The target is the bacterial RNA-binding protein Hfq: MSGEKTQNVQDVFLNHVRKNKVPVTVFLVNGVKLQGVITWFDNFCVLLRRDGQSQLVYKHAISTVMPAAPIQLFEPAKEDASEQS

The starting binder is a nanobody: AVQLQASGGGFVQPGGSLRLSCAASGFTSSTYIIGWFRQAPGKEREFVSAIIWGSGNTYYADSVKGRFTISRDNSKNTVYLQMNSLRAEDTATYYCARLMGFPINPHFSAELFGVWGQGTQVTVSS

Modelled complex:
């Protein structure tokens, strides 16, 4: 069972990518990679949409969710970095 | 680009202690995970410990539970690894690294970490 504080950060992350339609790669524990946009989630599941089709993915099968671009979830810290293209 | 700098290694006797530091430069407000890995000569890098920057939740390899403590200092953008009760088998080059995504289930293999710091040598010998 995940701790309540860990769940809160997960919810902040998942809500951010959902609300902003951030493309993600979902890495499954079995090594499979799924790509798409998260359109819905709850405590147990994530709904992933790609090419007009949706699939339900249980969180216990997900290792890591990697956003396609860096995202900001918490209040700004000292930010000196700039990326050279 | 995010840069990681590991420091604090050295020589120590069995039963001794060291504290490693991992300073992050180029920090963004993104949620990320900082992990420690180690590599002894002739062996693969193995997971040691990780901390979720935002929540502060911590994870440990079984081989170090009860002896190592990972922590953070948000004001200095630094993660620490306090290593107590050191043993000869803890001798290795220690690396800090950043996970390139958000873990749903903690699975801390080295290939998931995309940003690595320079290593710092820890040698435990009498």
């Amino acid at each position: 069972m995940s701790g309540e504080k860990t769940q809160n950060v997960q919810d902040v992350f998942l809500n951010h990518v959902r609300k902003n339609k951030v493309p993600v790669t979902v890495f499954l524990v079995n090594g499979v990679k799924l790509q798409g946009v998260i359109t819905w989630f709850d405590n147990f599941c994530v709904l992933l949409r790609r090419d007009g089709q949706s699939q339900l993915v249980y969180k216990h099968a997900i290792s890591t969710v990697m956003p396609a671009a860096p995202i900001q979830l918490f209040e700004p810290a000292k930010e000196d970095a700039s990326e050279q293209s | 680009a995010v840069q990681l700098q590991a420091s604090g290694g050295g020589f120590v006797q069995p039963g001794g202690s060291l504290r490693l530091s991992c300073a992050a430069s180029g920090f963004t407000s993104s949620t990320y995970i900082i992990g420690w890995f180690r590599q002894a000569p002739g062996k693969e890098r193995e997971f040691v410990s990780a901390i979720i920057w935002g929540s502060g939740n911590t994870y440990y390899a079984d081989s170090v539970k009860g002896r190592f403590t990972i922590s953070r200092d948000n004001s200095k953008n630094t993660v620490y690894l306090q290593m107590n009760s050191l043993r000869a088998e803890d001798t290795a080059t220690y690396y800090c690294a950043r996970l390139m995504g958000f873990p749903i289930n903690p699975h801390f293999s080295a290939e998931l970490f995309g940003v690595w710091g320079q290593g710092t040598q820890v040698t435990v010998s009498s």

The site on Hfq joins helical residues (Val9, Gln10, Phe13, and Lys59 to Ala61) with the strand from Ser63 to Pro67 and a neighbouring strand bearing Phe27. The nanobody engages it through CDR3: Met100 lies against Hfq Met66, Phe102 covers Hfq Val9, Gln10 and Phe13, and Phe102, Ile104 and Asn105 make main-chain hydrogen bonds to the target.

All structures and effects here come from computation, and none has been measured. Residues belong to the nanobody unless marked as Hfq's, and numbering is sequential along each chain, not by an antibody scheme. Each step modifies the baseline, the best design so far, and is carried forward only if it ranks higher.

What happens with Ser55 to Val and Ile104 to Asp? Ser55, in CDR2, has no stable contact. Ile104 rests against Hfq Gln10, Lys59, Ile62 and Val65, and pairs its backbone with that of Hfq Ser63.

Prediction: The variant ranks lower, and cannot be placed reliably on the target. A charge in a largely nonpolar pocket is the likely problem, though neither substitution is tested alone.

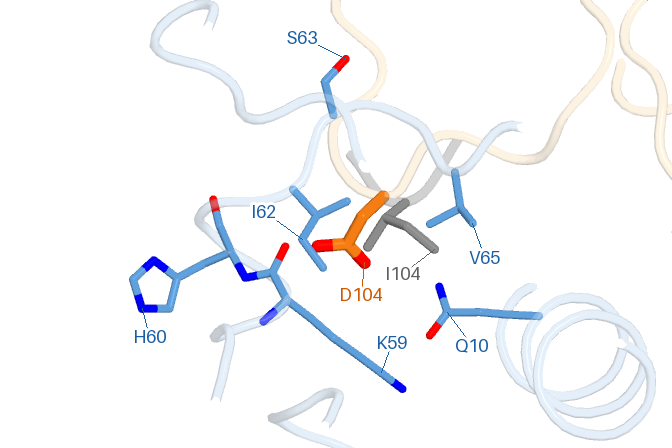
Ile104 to Asp is laid onto the earlier pose near Hfq Gln10, Lys59, Ile62 and Val65, with the old side chain gray, the new orange and the target blue. Each close-up shows one of several predicted models, with close polar atoms joined by dashes; a bond that most other predictions lack is treated as absent in the text.

What does His107 to Val do in CDR3, where the histidine only grazes Hfq Ser63?

Prediction: It is predicted to be helpful and joins the baseline. The binder shifts, and valine brushes Hfq Val29 and Ser63. A compact nonpolar group may suit Hfq Val29 better than a polar ring.

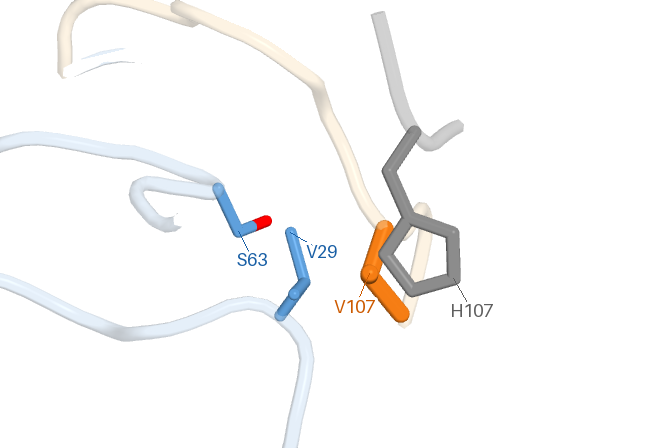
His107 to Val is shown with Hfq Val29 and Ser63.

Leu112, in CDR3, leans on Hfq Phe27. How does Leu112 to Ala fare?

Prediction: The effect is negative. Alanine meets Hfq Thr64 instead, probably leaving the aromatic ring without its nonpolar cover.

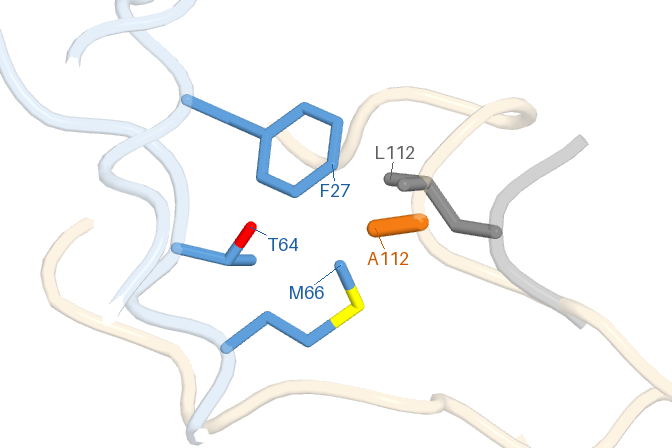
Leu112 to Ala is shown with Hfq Phe27, Thr64 and Met66.

What about Gly101 to Tyr with Ile104 to Trp? Gly101, in CDR3, skims Hfq Val65 and Met66, while Ile104 occupies its pocket.

Prediction: The pair ranks far lower, with no dependable binding position. One or both large rings may crowd the backbone pairing.

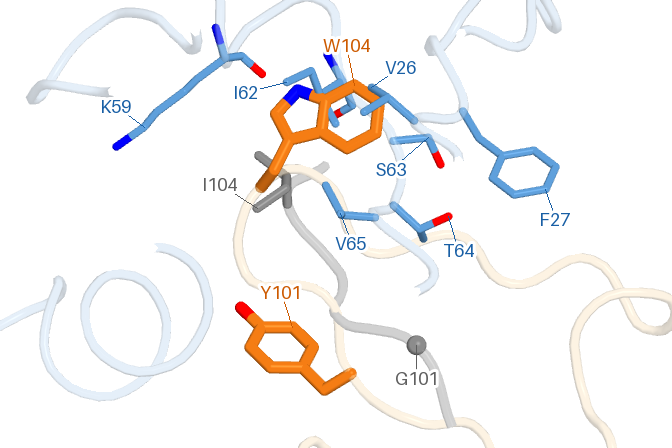
Gly101 to Tyr and Ile104 to Trp are laid onto the earlier pose near Hfq Phe27, Lys59 and Ile62 to Val65.

How do Ser109 to Val, Glu111 to Asp and Leu112 to Ala perform together? Of these CDR3 residues, only Leu112 has a steady partner, Hfq Phe27.

Prediction: The design ranks higher, and all three are kept. Each now touches Hfq Phe27. Val109 also reaches Hfq Ser63, Ala112 meets Hfq Thr64, and Val107 settles against Hfq Val29. Alanine was unfavourable alone, so its value seems to depend on neighbours that help cover the ring.

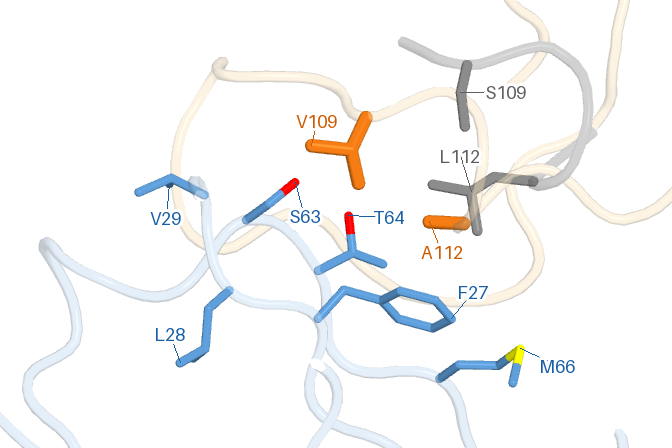
Leu112 to Ala and Ser109 to Val are shown with Hfq Phe27, Val29, Ser63 and Thr64.

Does Trp53 to Ala matter, at a CDR2 position with no stable contact?

Prediction: It is predicted to be harmless, and the baseline keeps tryptophan. Alanine finds no partner either, so there is apparently little to lose in this pose.

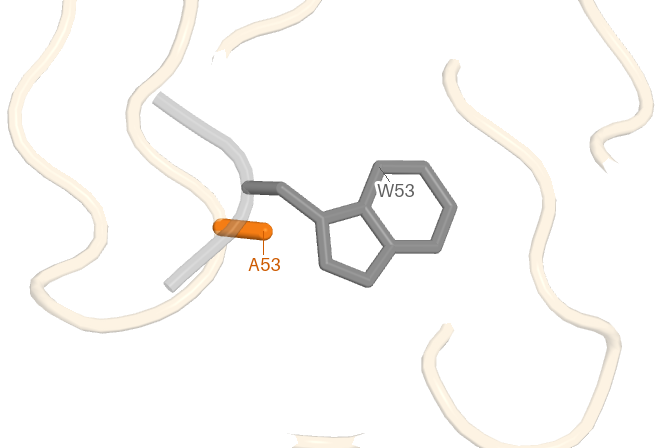
Trp53 to Ala is shown with no Hfq residue close enough to draw.

What follows from Ser29 to Glu and Val107 to Ile? Ser29, in CDR1, touches Hfq Pro76. Val107 lies against Hfq Val29 and hydrogen bonds through its backbone to Hfq Ser63.

Prediction: The rank is about the same. Glu29 loses the proline contact, while Ile107 preserves both interactions, as might be expected of a similar branched side chain.

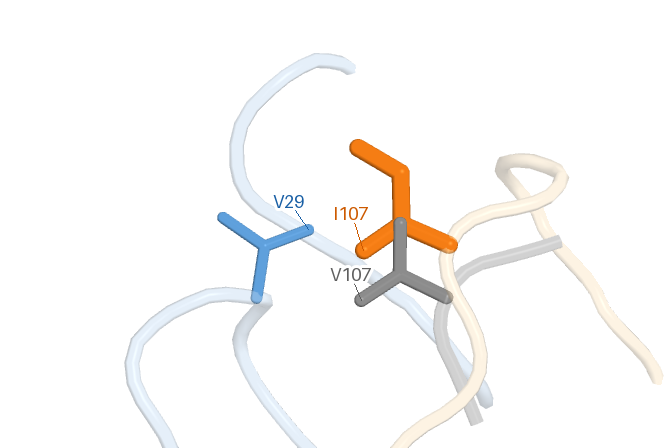
Val107 to Ile is shown with Hfq Val29.

Asn57, in CDR2, has no lasting contact. What does Asn57 to Ser do?

Prediction: The effect is neutral. Serine is equally unengaged, consistent with a position outside the interface.

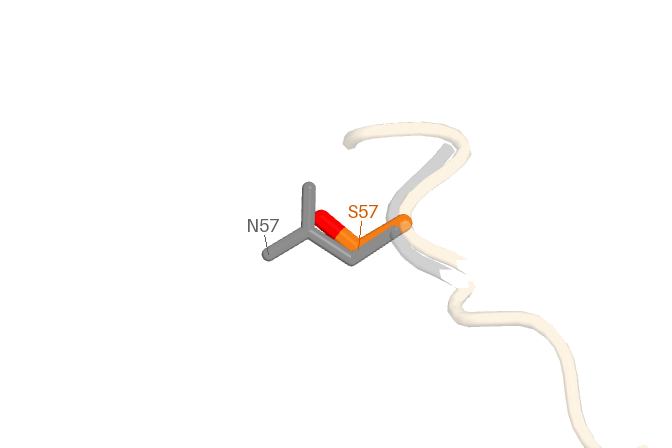
Asn57 to Ser is shown with the old binder laid onto the new pose and no Hfq residue in range.

Ala112 sits against Hfq Phe27 and Thr64. How does Ala112 to Val compare?

Prediction: It ranks lower. The binder shifts, and valine only skims Hfq Thr64 and Met66. Val109 and Asp111 leave Hfq Phe27, and Asn105 loses its hydrogen bond to the Hfq His60 backbone. Since the larger leucine was accommodated earlier, branching near the backbone or the altered neighbours may matter more than size.

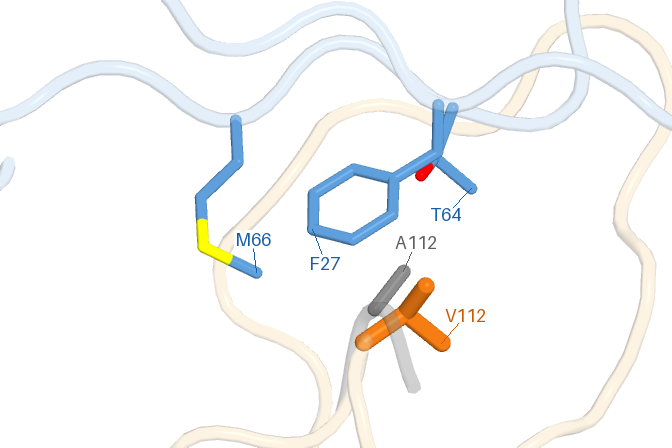
Ala112 to Val is shown with Hfq Phe27, Thr64 and Met66.

What comes of Pro103 to Leu in CDR3, where proline lightly touches Hfq Gln10, Ser63 and Thr64?

Prediction: The effect is positive, and leucine is kept. It merely brushes Hfq Ser63 and Thr64, and the binder shifts, parting Val109 from Hfq Phe27 and breaking the bond from Asn105 to Hfq His60. These contacts do not explain the gain; releasing proline's backbone constraint is one possibility.

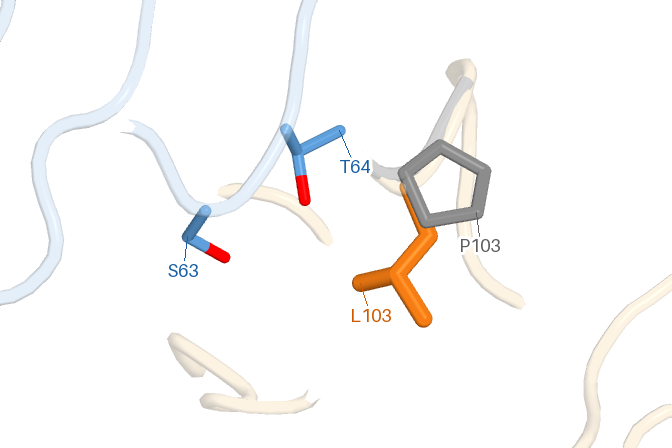
Pro103 to Leu is shown with Hfq Ser63 and Thr64.

Val107 still contacts Hfq Val29 and Ser63. What does Val107 to Trp bring?

Prediction: It is predicted to be harmful, although both interactions survive. Taken with histidine and isoleucine, this suggests that the position prefers aliphatic side chains to rings.

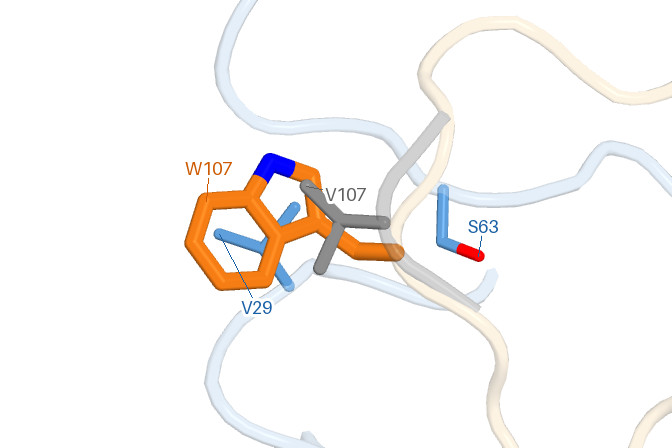
Val107 to Trp is shown with Hfq Val29 and Ser63.

Thr31, in CDR1, has no steady partner. How does Thr31 to Lys fare?

Prediction: It ranks higher and enters the baseline. Lysine has no steady partner either, so direct contacts leave the gain unexplained.

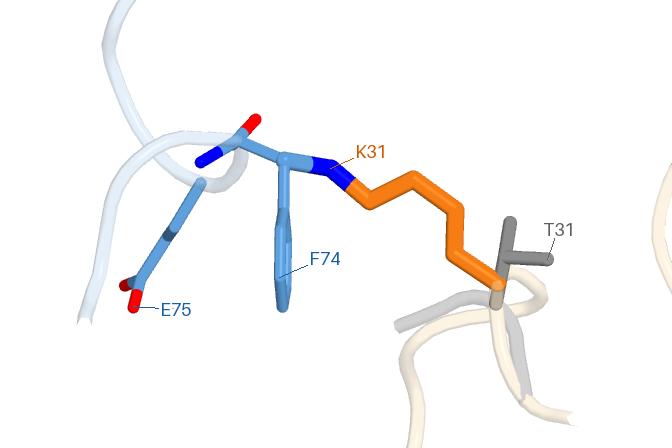
Thr31 to Lys is shown with Hfq Phe74 and Glu75.

What is the effect of Ile33 to Thr with Ile104 to Phe? Ile33, in CDR1, makes no stable contact, and the Ile104 side chain now meets Hfq Gln10, Ile62 and Val65.

Prediction: The pair is predicted to be helpful, and both are kept. Phe104 retains those contacts and the backbone bond to Hfq Ser63, adding Hfq Phe13, Leu14 and Lys59. Trp53 also reaches Hfq Val9. Fuller occupation of the pocket is a plausible cause, though Thr33 may contribute.

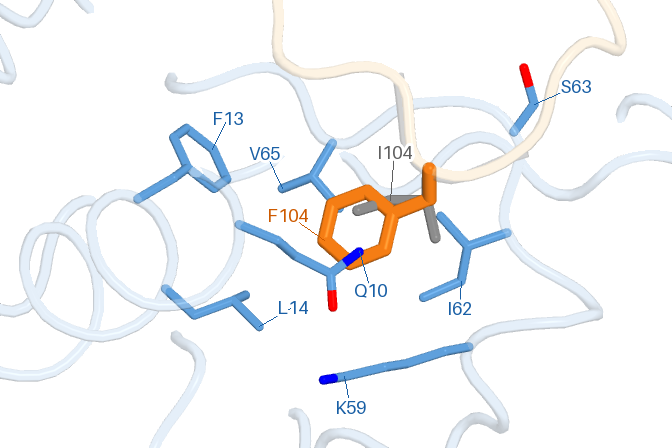
Ile104 to Phe is shown with Hfq Gln10, Phe13, Leu14, Lys59, Ile62 and Val65.

With Phe104 in that pocket, what does Phe104 to Tyr do?

Prediction: The effect is negative. Tyrosine loses Hfq Phe13 and Leu14 but holds the other contacts. Its hydroxyl probably suits the pocket's nonpolar end poorly.

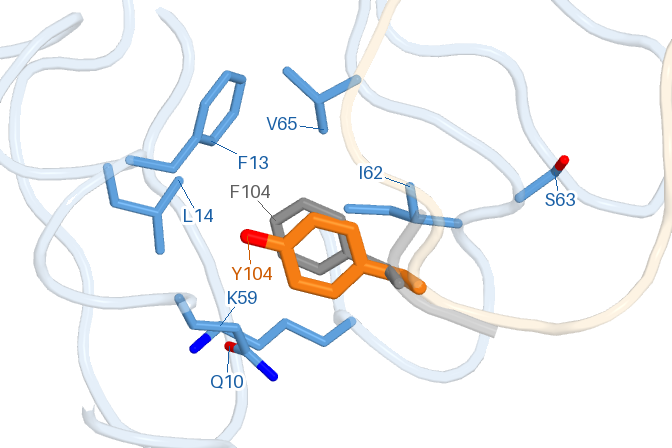
Phe104 to Tyr is shown with Hfq Gln10, Phe13, Leu14, Lys59, Ile62 and Val65.

Asn105 hydrogen bonds to the backbone of Hfq Lys59, Ile62 and Ser63, and rests on Hfq His60. What about Asn105 to Gly?

Prediction: It ranks lower. Glycine only grazes Hfq Ile62 and Ser63. Val109 regains contact with Hfq Phe27 and Ser63, apparently too little to replace the hydrogen bonds.

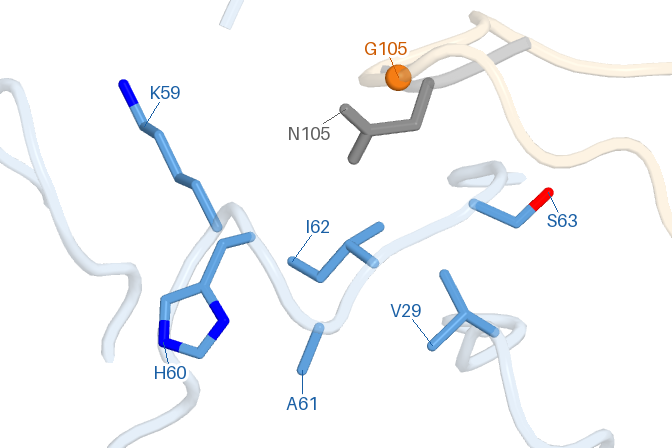
Asn105 to Gly is shown with Hfq Val29 and Lys59 to Ser63.

How do Ser30 to His, Trp53 to Thr and Asp111 to Trp combine? Ser30, in CDR1, is unengaged, and Trp53 touches Hfq Val9. Asp111 lies against Hfq Phe27 and now forms a salt bridge with Hfq Lys33.

Prediction: The combination ranks far lower. His30 and Thr53 have no stable contacts, and Trp111 keeps only Hfq Phe27. Losing both the salt bridge and the Hfq Val9 contact is a likely cause, but the shares cannot be separated.

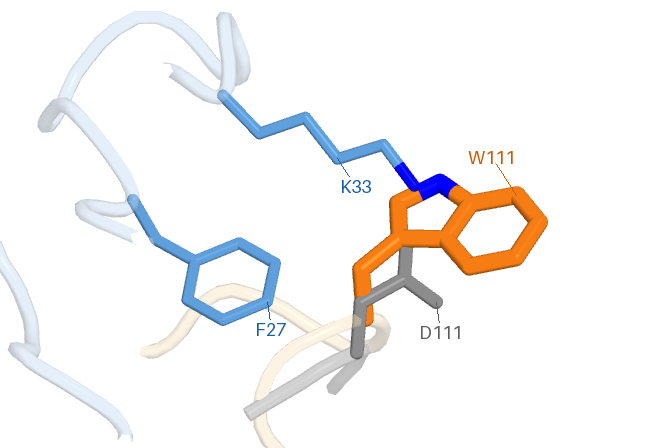
Asp111 to Trp is shown with Hfq Phe27 and Lys33.

What if Ser30 to His comes with Tyr32 to Pro? Neither CDR1 residue has a steady partner.

Prediction: The pair is predicted to be harmful. Neither new residue engages Hfq, and Trp53 loses Hfq Val9. Proline may reshape CDR1 and disturb the neighbouring loop, though histidine could also be responsible.

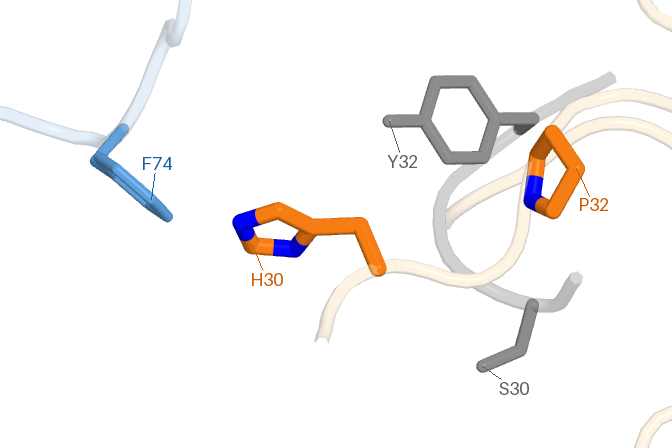
Ser30 to His and Tyr32 to Pro are shown near Hfq Phe74, with the old binder laid onto the new pose.

Lys31 now brushes Hfq Pro76. How does Lys31 to Ile compare?

Prediction: It ranks lower. Isoleucine meets Hfq Leu73, but Trp53 leaves Hfq Val9. Lysine outranks both threonine and isoleucine here, perhaps through loose attraction to Hfq's acidic tail, although no salt bridge appears.

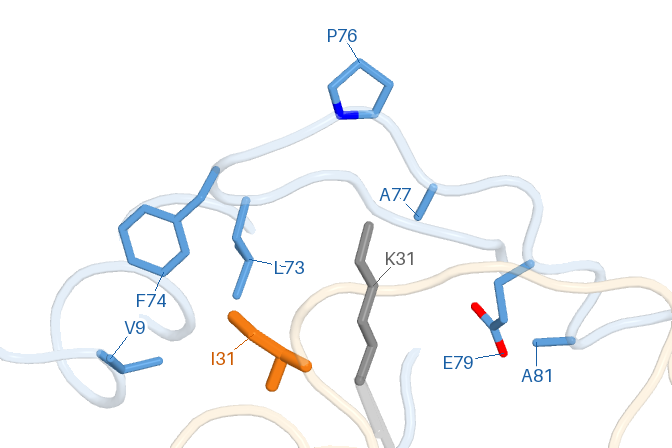
Lys31 to Ile is shown with Hfq Val9, Leu73, Phe74, Pro76 and Glu79.

The best design carries Thr31 to Lys, Ile33 to Thr, Pro103 to Leu, Ile104 to Phe, His107 to Val, Ser109 to Val, Glu111 to Asp and Leu112 to Ala. It ranks far higher than the start, and its interface is predicted with confidence.

Its sequence is: AVQLQASGGGFVQPGGSLRLSCAASGFTSSKYTIGWFRQAPGKEREFVSAIIWGSGNTYYADSVKGRFTISRDNSKNTVYLQMNSLRAEDTATYYCARLMGFLFNPVFVADAFGVWGQGTQVTVSS

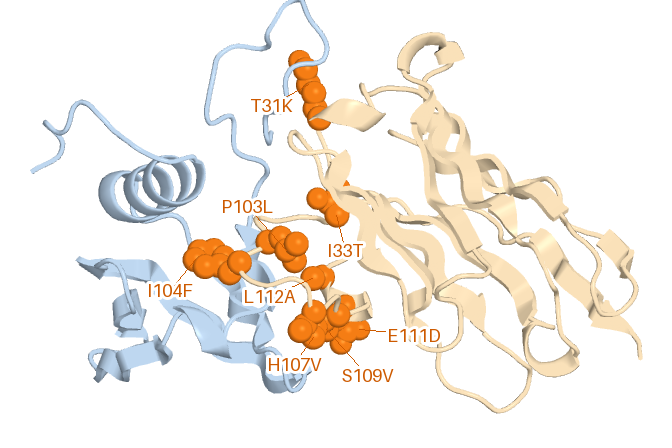
The final complex shows Hfq in pale blue and the nanobody in pale orange, with side chains that differ from the start as orange spheres.

The predictions favour a CDR3 that pairs its backbone with Hfq Ser63 and Val65 and covers the surrounding nonpolar surface. Phe102 lies on the helix, Phe104 fills the pocket reaching Hfq Phe13 and Leu14, and Asn105 supplies hydrogen bonds to the target's backbone. Leu99 and Met100 cover Hfq Thr64 and Met66, although they and Phe102 are never varied.

Around this core, the predictions favour a branched aliphatic residue at 107 against Hfq Val29, and Asp111 with Ala112 over Hfq Phe27, where the acid can pair with Hfq Lys33. Trp53 adds a contact with Hfq Val9, while Leu103 and Lys31 are preferred for less evident reasons.

They disfavour tyrosine at 104, glycine at 105, rings at 107, valine at 112, and alanine at 112 without its accompanying substitutions. Combined substitutions also argue, less directly, against charge at 104, very bulky rings at 101 and 104, proline at 32, and giving up the salt bridge at 111.